# Nanobody design against a Pseudomonadota mobilization protein

Target, the mobilization protein (possibly a single domain of it): MRDRLKERLAVTDRRLKELKEAGRASDKGRRQQCRQSKADRHRKAMLVGETVLRRVHSGEWEEADFRQMMDEALSRPADRALFDLD

Starting nanobody, numbered sequentially along the chain: QVQLVETGGGLVQAGGSLRLSCAASGNTLSIRPDGWYRQAPGKQRELVAAITGSGSTNYADSVQGRFTISRDNAKNAVYLQMNSLTPEDTAVYFCNARDIFSRPDSPAGQYWGQGTQVTVSS

Backbone model:
């Protein structure tokens, strides 16, 4: 009777440890994928911005057209101030 | 911080040539060199040559046909080729750059080099 109880506790403990290990591994993998995906989106936004600025800098895009686009797109006062729009 | 570095000034005989260079360095993604100004002793600073982003040029009447402004976008640099120099061209020459995020007439968006002396002897 006592030996059967000890065996059932040991099986439960082993299962609990296995679930904890699986949970930690899954959480670590999810956090790493989330960080990489966020970094990739940030990098993409920066590359788009740099590409647009190179075109304006070289005159491939007219500066007035760039300024009109930003004027139409930006609404927050702090953002508009960055481009001297008001 | 943005720095404009001017080179190519010096002493030259009348009829000679010089080539001025100006490069922007530092955090320069939005900073575009696009002009040359000069100031002779006792005179106001005056426009010599300007170049737009697309490459259109504008010159003071006194240098038209003798001076040529050009840009190298890869180096973020602007140049002034000065030919047929006369003593009247003697001045300190200043590079001008602009922040393309600012309005064209905004003083806060203007950057200046320290100047390079050009002296033309007769």
């Amino acid at each position: 009777m006592r030996d059967r109880l000890k065996e059932r506790l040991a099986v439960t403990d082993r299962r609990l440890k296995e679930l904890k290990e699986a949970g930690r591994a899954s959480d670590k993998g999810r956090r790493q994928q989330c960080r990489q995906s966020k970094a990739d989106r940030h990098r993409k936004a920066m590359l788009v911005g740099e590409t647009v600025l190179r075109r304006v800098h070289s005159g491939e895009w007219e500066e007035a057209d760039f300024r009109q686009m930003m004027d139409e797109a930006l609404s927050r006062p702090a953002d508009r101030a960055l481009f001297d729009l008001d | 911080q943005v720095q404009l570095v001017e080179t190519g000034g010096g002493l030259v005989q009348a009829g000679g040539s010089l080539r001025l260079s100006c490069a922007a360095s530092g955090n320069t993604l939005s900073i575009r060199p696009d002009g040359w100004y000069r100031q002779a002793p006792g005179k106001q600073r005056e426009l010599v040559a300007a170049i737009t982003g697309s490459g259109s040029t504008n010159y003071a009447d006194s240098v038209q046909g003798r001076f040529t402004i050009s840009r190298d976008n890869a180096k973020n640099a602007v140049y002034l080729q000065m030919n047929s120099l006369t003593p009247e061209d003697t001045a300190v020459y200043f590079c001008n750059a602009r922040d393309i995020f600012s309005r064209p007439d905004s003083p806060a968006g203007q950057y200046w080099g320290q100047g390079t002396q050009v002296t033309v002897s007769s």

All structures and binding outcomes described here were computed, and none was measured.

## CDR3 and CDR1 residue 32

Trial 1 made F101Y+P104L in the nanobody's CDR3. F101 had packed against target L53, F66 and F83, with a backbone hydrogen bond to target R67, while P104 only grazed target E63. The modelled interface deteriorated, and the starting design remained the parent. The variant could not be placed on the target with confidence. A tyrosine hydroxyl may have fitted poorly in the hydrophobic patch, or losing the proline may have loosened the loop.

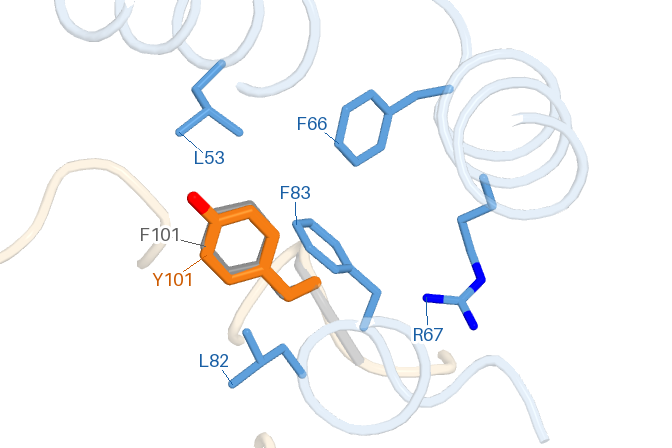
F101Y is shown with target L53, F66, R67, L82 and F83, the old side chain in gray, the new one in orange and target residues in blue. Here and below, any dashes link polar atoms that lie close in one sampled model; the description keeps to bonds found in a majority of the models.

Trial 2, S102N+S106L, replaced two CDR3 serines. S102 had brushed target E63, R67 and D84, and S106 had brushed D84 alone. The pair was predicted to be tolerated, with no real gain, and the parent stayed. Neither serine had contributed much contact, which could explain the indifference, although the variant's position on the target was uncertain.

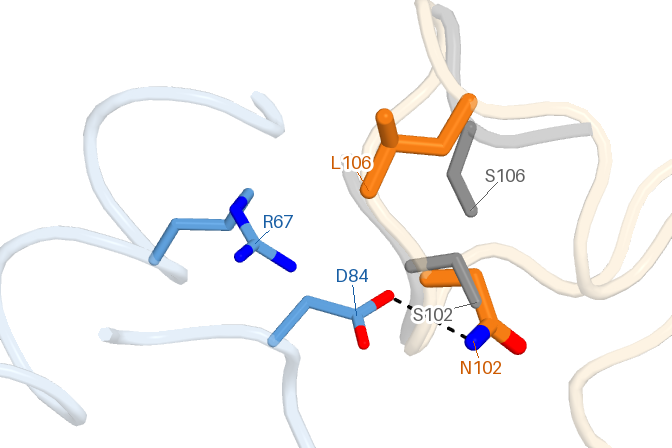
S102N+S106L is shown near target R67 and D84.

Trial 3 combined I100H+S106N. I100 had rested on target V56 and H57, and S106 lay at the fringe of target D84. Predicted binding was about the same, so neither mutation was kept. With no reliable pose, it was unclear whether histidine took over the isoleucine's packing.

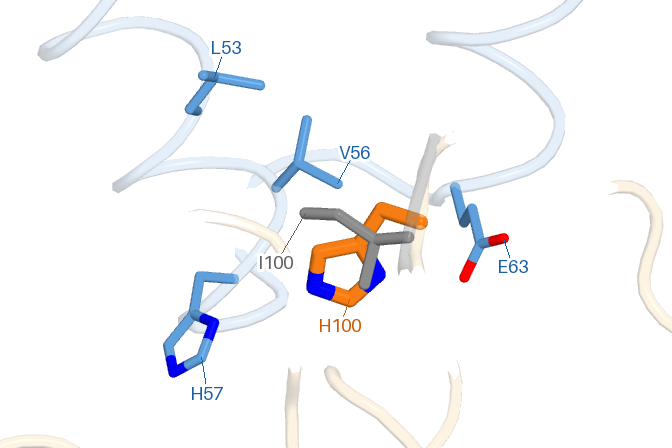
I100H is shown with target L53, V56, H57 and E63.

Trial 4 introduced R32K+S102W. In CDR1, R32 had packed on target H57, hydrogen bonded to its backbone and formed a salt bridge with target E63, whereas S102 had only light contacts. The combination was computed to be unfavorable and was dropped. No dependable binding mode emerged. Lysine keeps the charge but lacks arginine's flat group of hydrogen bond donors, and tryptophan adds much bulk, so either could have been responsible.

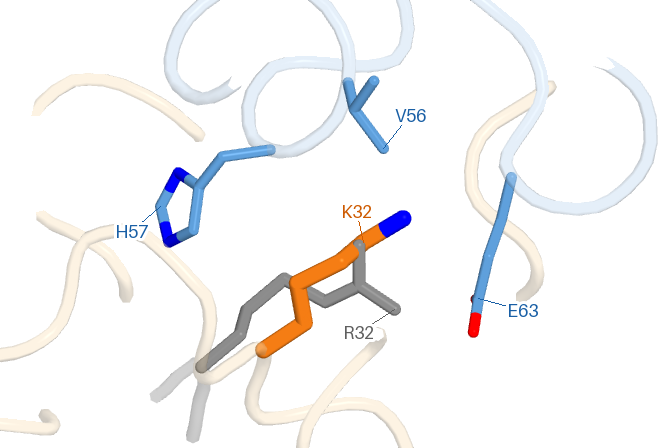
R32K is shown beside target V56, H57 and E63.

## Position 101 and the target's aromatic patch

Trial 5 made the single mutation F101T, at the residue that lay against target L53, F66 and F83. The modelled interface improved greatly, and this variant became the parent. T101 gave up L53 but still packed on F66 and F83 and kept the backbone hydrogen bond to target R67.

Contacts also shifted around it. Nanobody L29 gained packing on target E50, I100 reached target E63, and S102 formed a hydrogen bond to target D84, while R103 lost its salt bridge to D84. The smaller, branched side chain probably let the loops settle more comfortably against the target while still covering its two phenylalanines.

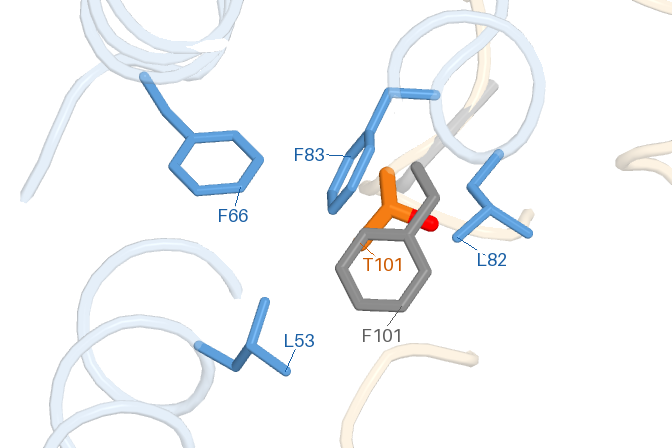
F101T is shown with target L53, F66, L82 and F83.

Trial 6 tested I31F+T101F. I31 had hydrogen bonded to target H57 through its backbone, and T101 had sat on target F66 and F83. The pair was predicted to weaken binding sharply and was discarded. F31 kept the backbone bond, and F101 packed on target L53 and F83 but missed F66. Nanobody I100 lost its packing on H57, and S102 lost its hydrogen bond to D84. This agreed with the idea that a large ring at 101 unsettled its neighbors, though I31F may have added to the cost.

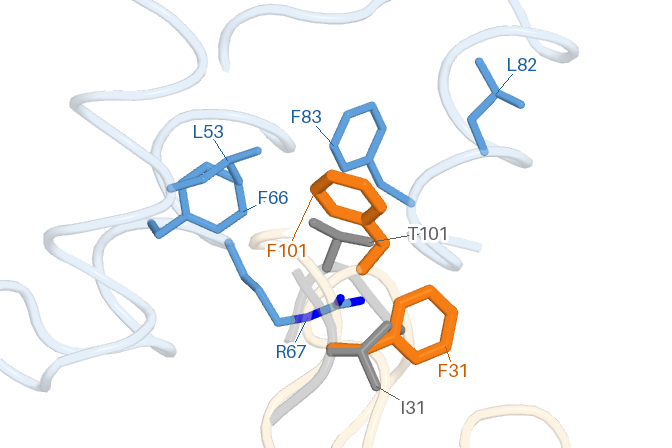
T101F and I31F are shown with target L53, F66, R67, L82 and F83.

Trial 7, R32S+T101R, changed both the arginine that engaged target H57 and E63 and the threonine on target F66 and F83. It was computed to be highly unfavorable, leaving the parent in place. The model found no convincing pose. Serine could hardly have replaced the salt bridge, and a long, charged side chain seemed ill suited to the aromatic patch, but the two effects were not separated.

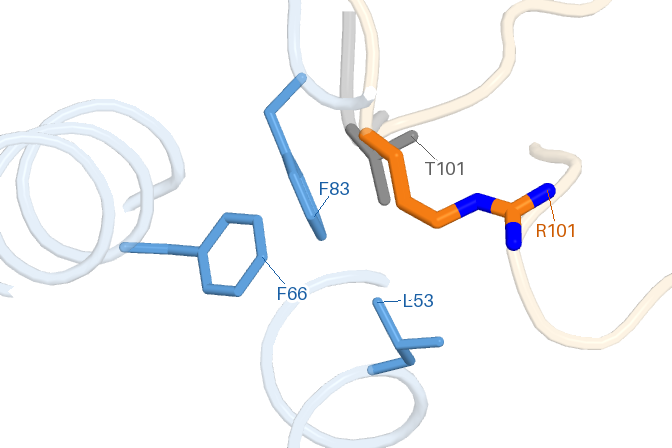
T101R is shown with target L53, F66 and F83.

## CDR3 around target D84

Trial 8 made S106D, at a serine that had only skimmed target D84. The mutation was predicted to be damaging and was not kept. D106 placed its negative charge close to that of D84, and repulsion was the likely cause.

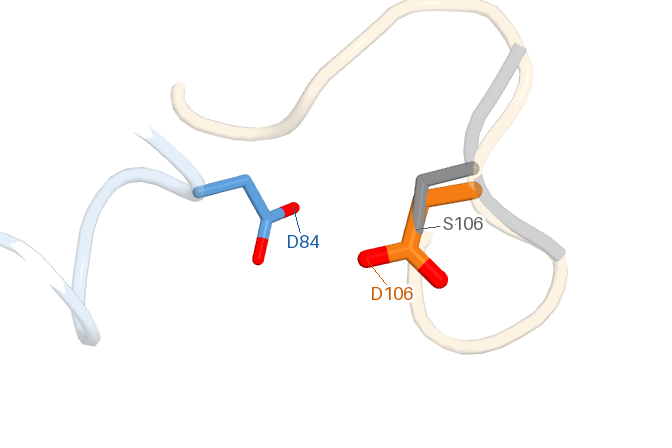
S106D is shown next to target D84.

Trial 9 made S102L+S106D. In the parent, S102 had a backbone hydrogen bond to target R67 and a hydrogen bond to target D84, and S106 was at the edge of D84. This pair was predicted to strengthen binding and became the new parent. L102 traded the hydrogen bonds for packing on target F83 and D84. D106 now packed on D84 too, although the like charges remained close.

Since this variant differed from that of trial 8 only at 102, the leucine accounted for the turnaround, probably by extending hydrophobic cover over F83. Whether D106 helped in its presence or was merely carried along remained unknown.

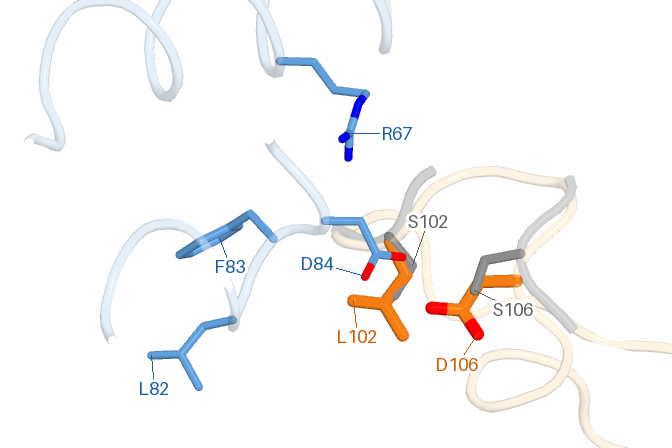
S102L+S106D is shown with target R67, L82, F83 and D84.

Trial 10 applied T52S+L102S. T52, in CDR2, had no steady contact with the target, while L102 had lain on target F83 and D84. The modelled interface deteriorated severely, and the parent was retained. S52 made no lasting contact either, and S102 recovered its hydrogen bonds to target R67 and D84. With D106 present, those bonds appeared to be worth less than the leucine's packing, as trials 8 and 9 had suggested. An indirect effect of T52S could not be excluded.

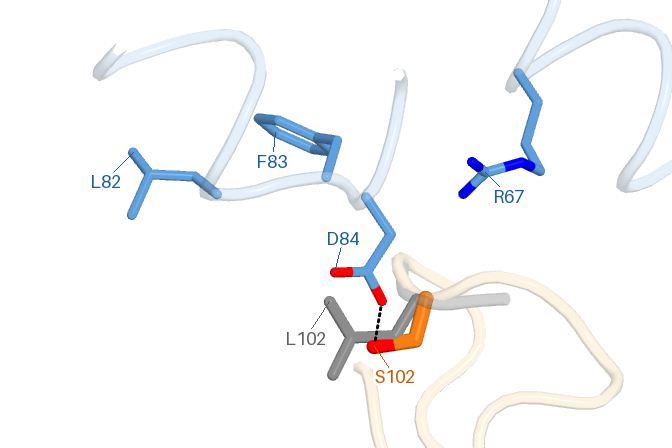
L102S is shown with target R67, L82, F83 and D84.

Trial 11, R98G+R103M, replaced two CDR3 arginines. R98 had formed a salt bridge with target E63, and R103 had packed on target D84 and hydrogen bonded to it through the backbone. The change was predicted to be very damaging and was rejected. The variant had no trustworthy placement on the target. Removing positive charge opposite acidic residues plausibly hurt, and glycine may also have made the loop too flexible.

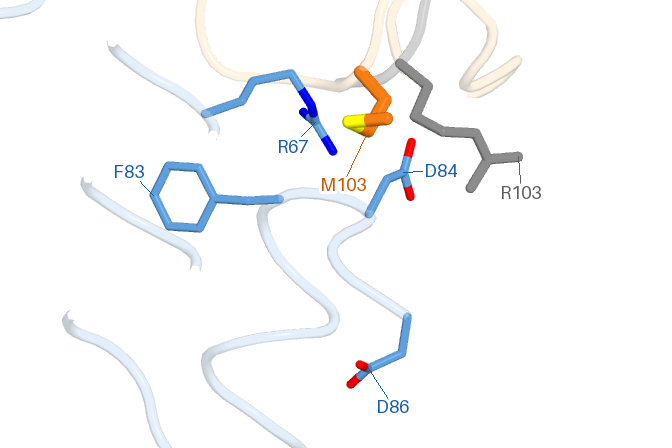
R103M is shown with target R67, F83, D84 and D86, with the variant laid onto the parent's pose.

## The periphery of the interface

Trial 12 made P107E, at a CDR3 proline with no consistent target contact. Predicted binding was essentially unchanged, and the parent stood. The glutamate also stayed clear of the target, which probably explained why it mattered so little.

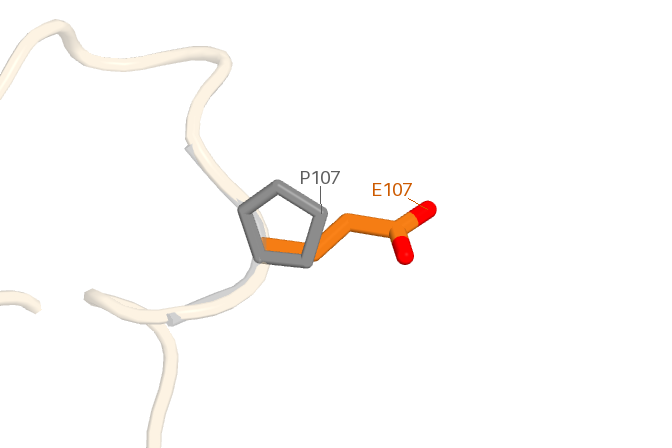
P107E is shown, with no target residue near enough to draw.

Trial 13 paired D34E+Q110H, in CDR1 and CDR3 respectively. Neither original residue had touched the target steadily. The pair was predicted to be advantageous, and both mutations entered the parent. H110 remained out of contact, and E34 came near the like charge of target E63. These contacts did not explain the gain, and neither mutation was tested alone.

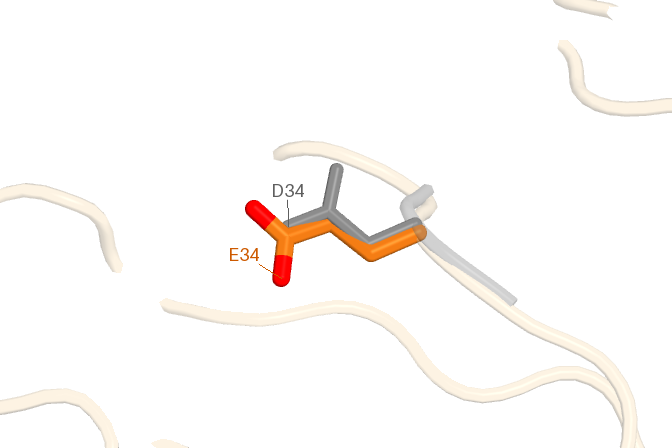
D34E is shown, with no target residue close enough to be included.

## CDR1 along the target helix

Trial 14 made L29F+I31L. Nanobody L29 had packed on target E50 and L53, and I31 had its backbone hydrogen bond to target H57. The result was computed to be unfavorable, and the parent was unchanged. L31 preserved the bond, as expected for a main-chain interaction, but F29 packed only on E50. The rigid ring may have been unable to follow the helix surface as leucine did.

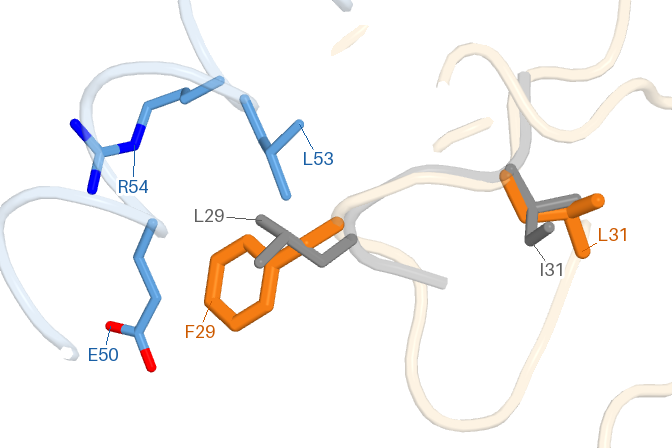
L29F+I31L is shown with target E50, L53 and R54.

Trial 15 tested L29F by itself, again replacing the leucine that spanned target E50 and L53. It was predicted to weaken binding and was set aside. This time F29 packed on L53 and lost E50. Phenylalanine was therefore costly without I31L, and its failure to engage both residues in either model suggested a shape mismatch.

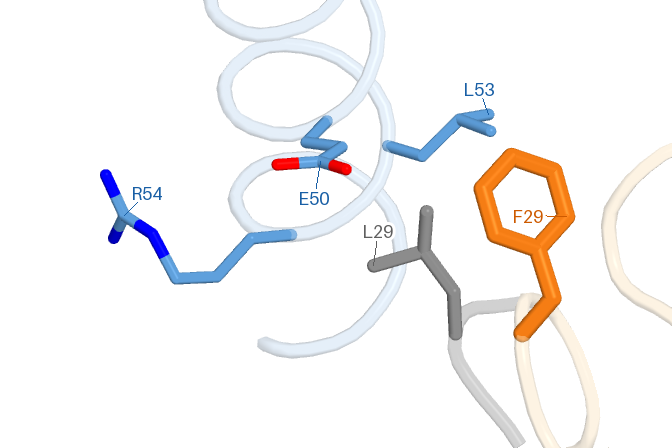
L29F is shown against target E50, L53 and R54.

Trial 16 shortened two side chains with L29V+I100V. L29 had contacted target E50 and L53, and I100 had contacted target V56 and H57. The modelled interface deteriorated, so the parent was kept. V29 still met both partners, whereas V100 held V56 but lost H57. The shorter reach at 100 was a plausible cause, though looser packing at 29 could have contributed.

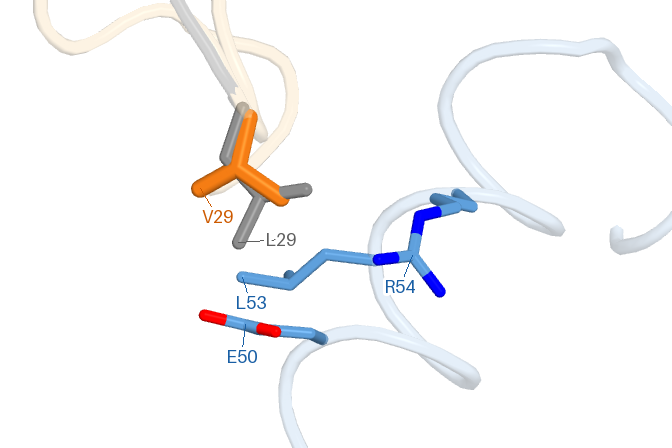
L29V is shown beside target E50, L53 and R54.

## CDR2 and the target loop

Trial 17 made G53A+S54N. Nanobody G53 had lightly touched target S58 and G59, and nanobody S54 had lightly touched target G59 and E62. The pair was computed to be neutral and was not adopted. A53 grazed target V56 through G59, N54 kept the serine's faint contacts, and framework N73 lost its packing on S58. CDR2 appeared too loosely engaged for these small changes to matter much.

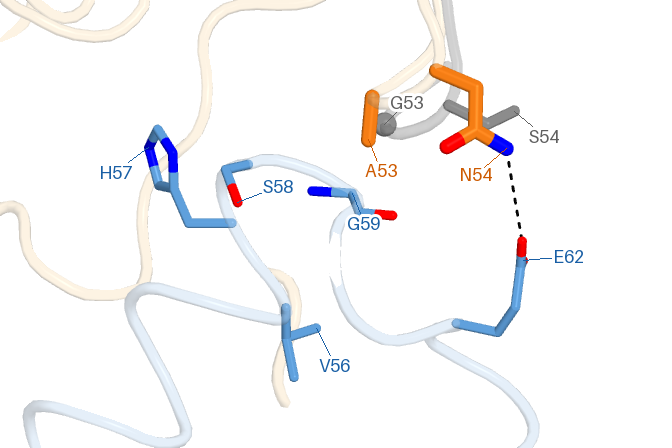
G53A+S54N is shown with target V56, H57, S58, G59 and E62.

## The interface as a whole

The best design was the parent from trial 13, carrying D34E+F101T+S102L+S106D+Q110H. It was predicted to bind far better than the starting nanobody, with moderate confidence in the modelled interface.

Final sequence: QVQLVETGGGLVQAGGSLRLSCAASGNTLSIRPEGWYRQAPGKQRELVAAITGSGSTNYADSVQGRFTISRDNAKNAVYLQMNSLTPEDTAVYFCNARDITLRPDDPAGHYWGQGTQVTVSS

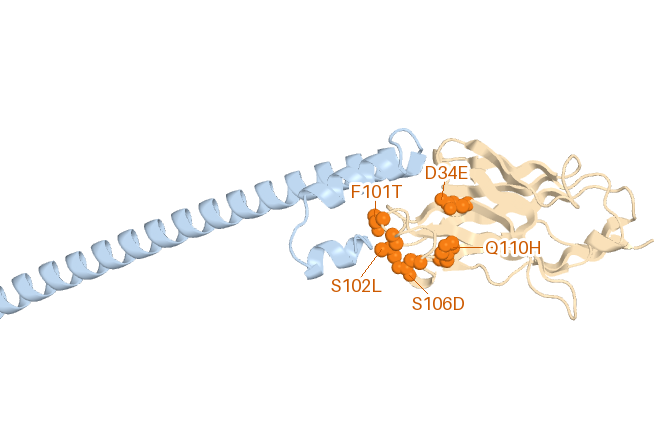
The final complex is shown with the target in pale blue, the nanobody in pale orange and the side chains that differ from the start as orange spheres.

The predictions most clearly favored a compact threonine at nanobody position 101, packed on target F66 and F83 with its backbone bonded to R67, and a leucine at 102 covering F83 and D84. Along the target helix, they favored leucine at 29 across E50 and L53, and supported isoleucine at 100 on V56 and H57.

The favored designs also kept R32 and R98 paired with target E63, and R103 against D84, although these arginines were only ever changed in double mutants. Target H57 took hydrogen bonds from R32, framework N76 and the backbone at 31, while framework N73 held S58. E34 and H110 were favored together, for no evident structural reason.

The predictions argued against phenylalanine at 29 or 101, against aspartate at 106 while 102 remained serine, and, less conclusively, against other large side chains at 101 or the loss of the interface arginines. Above all, they favored modestly sized side chains that fitted the target's hydrophobic surface, with positive charge facing E63.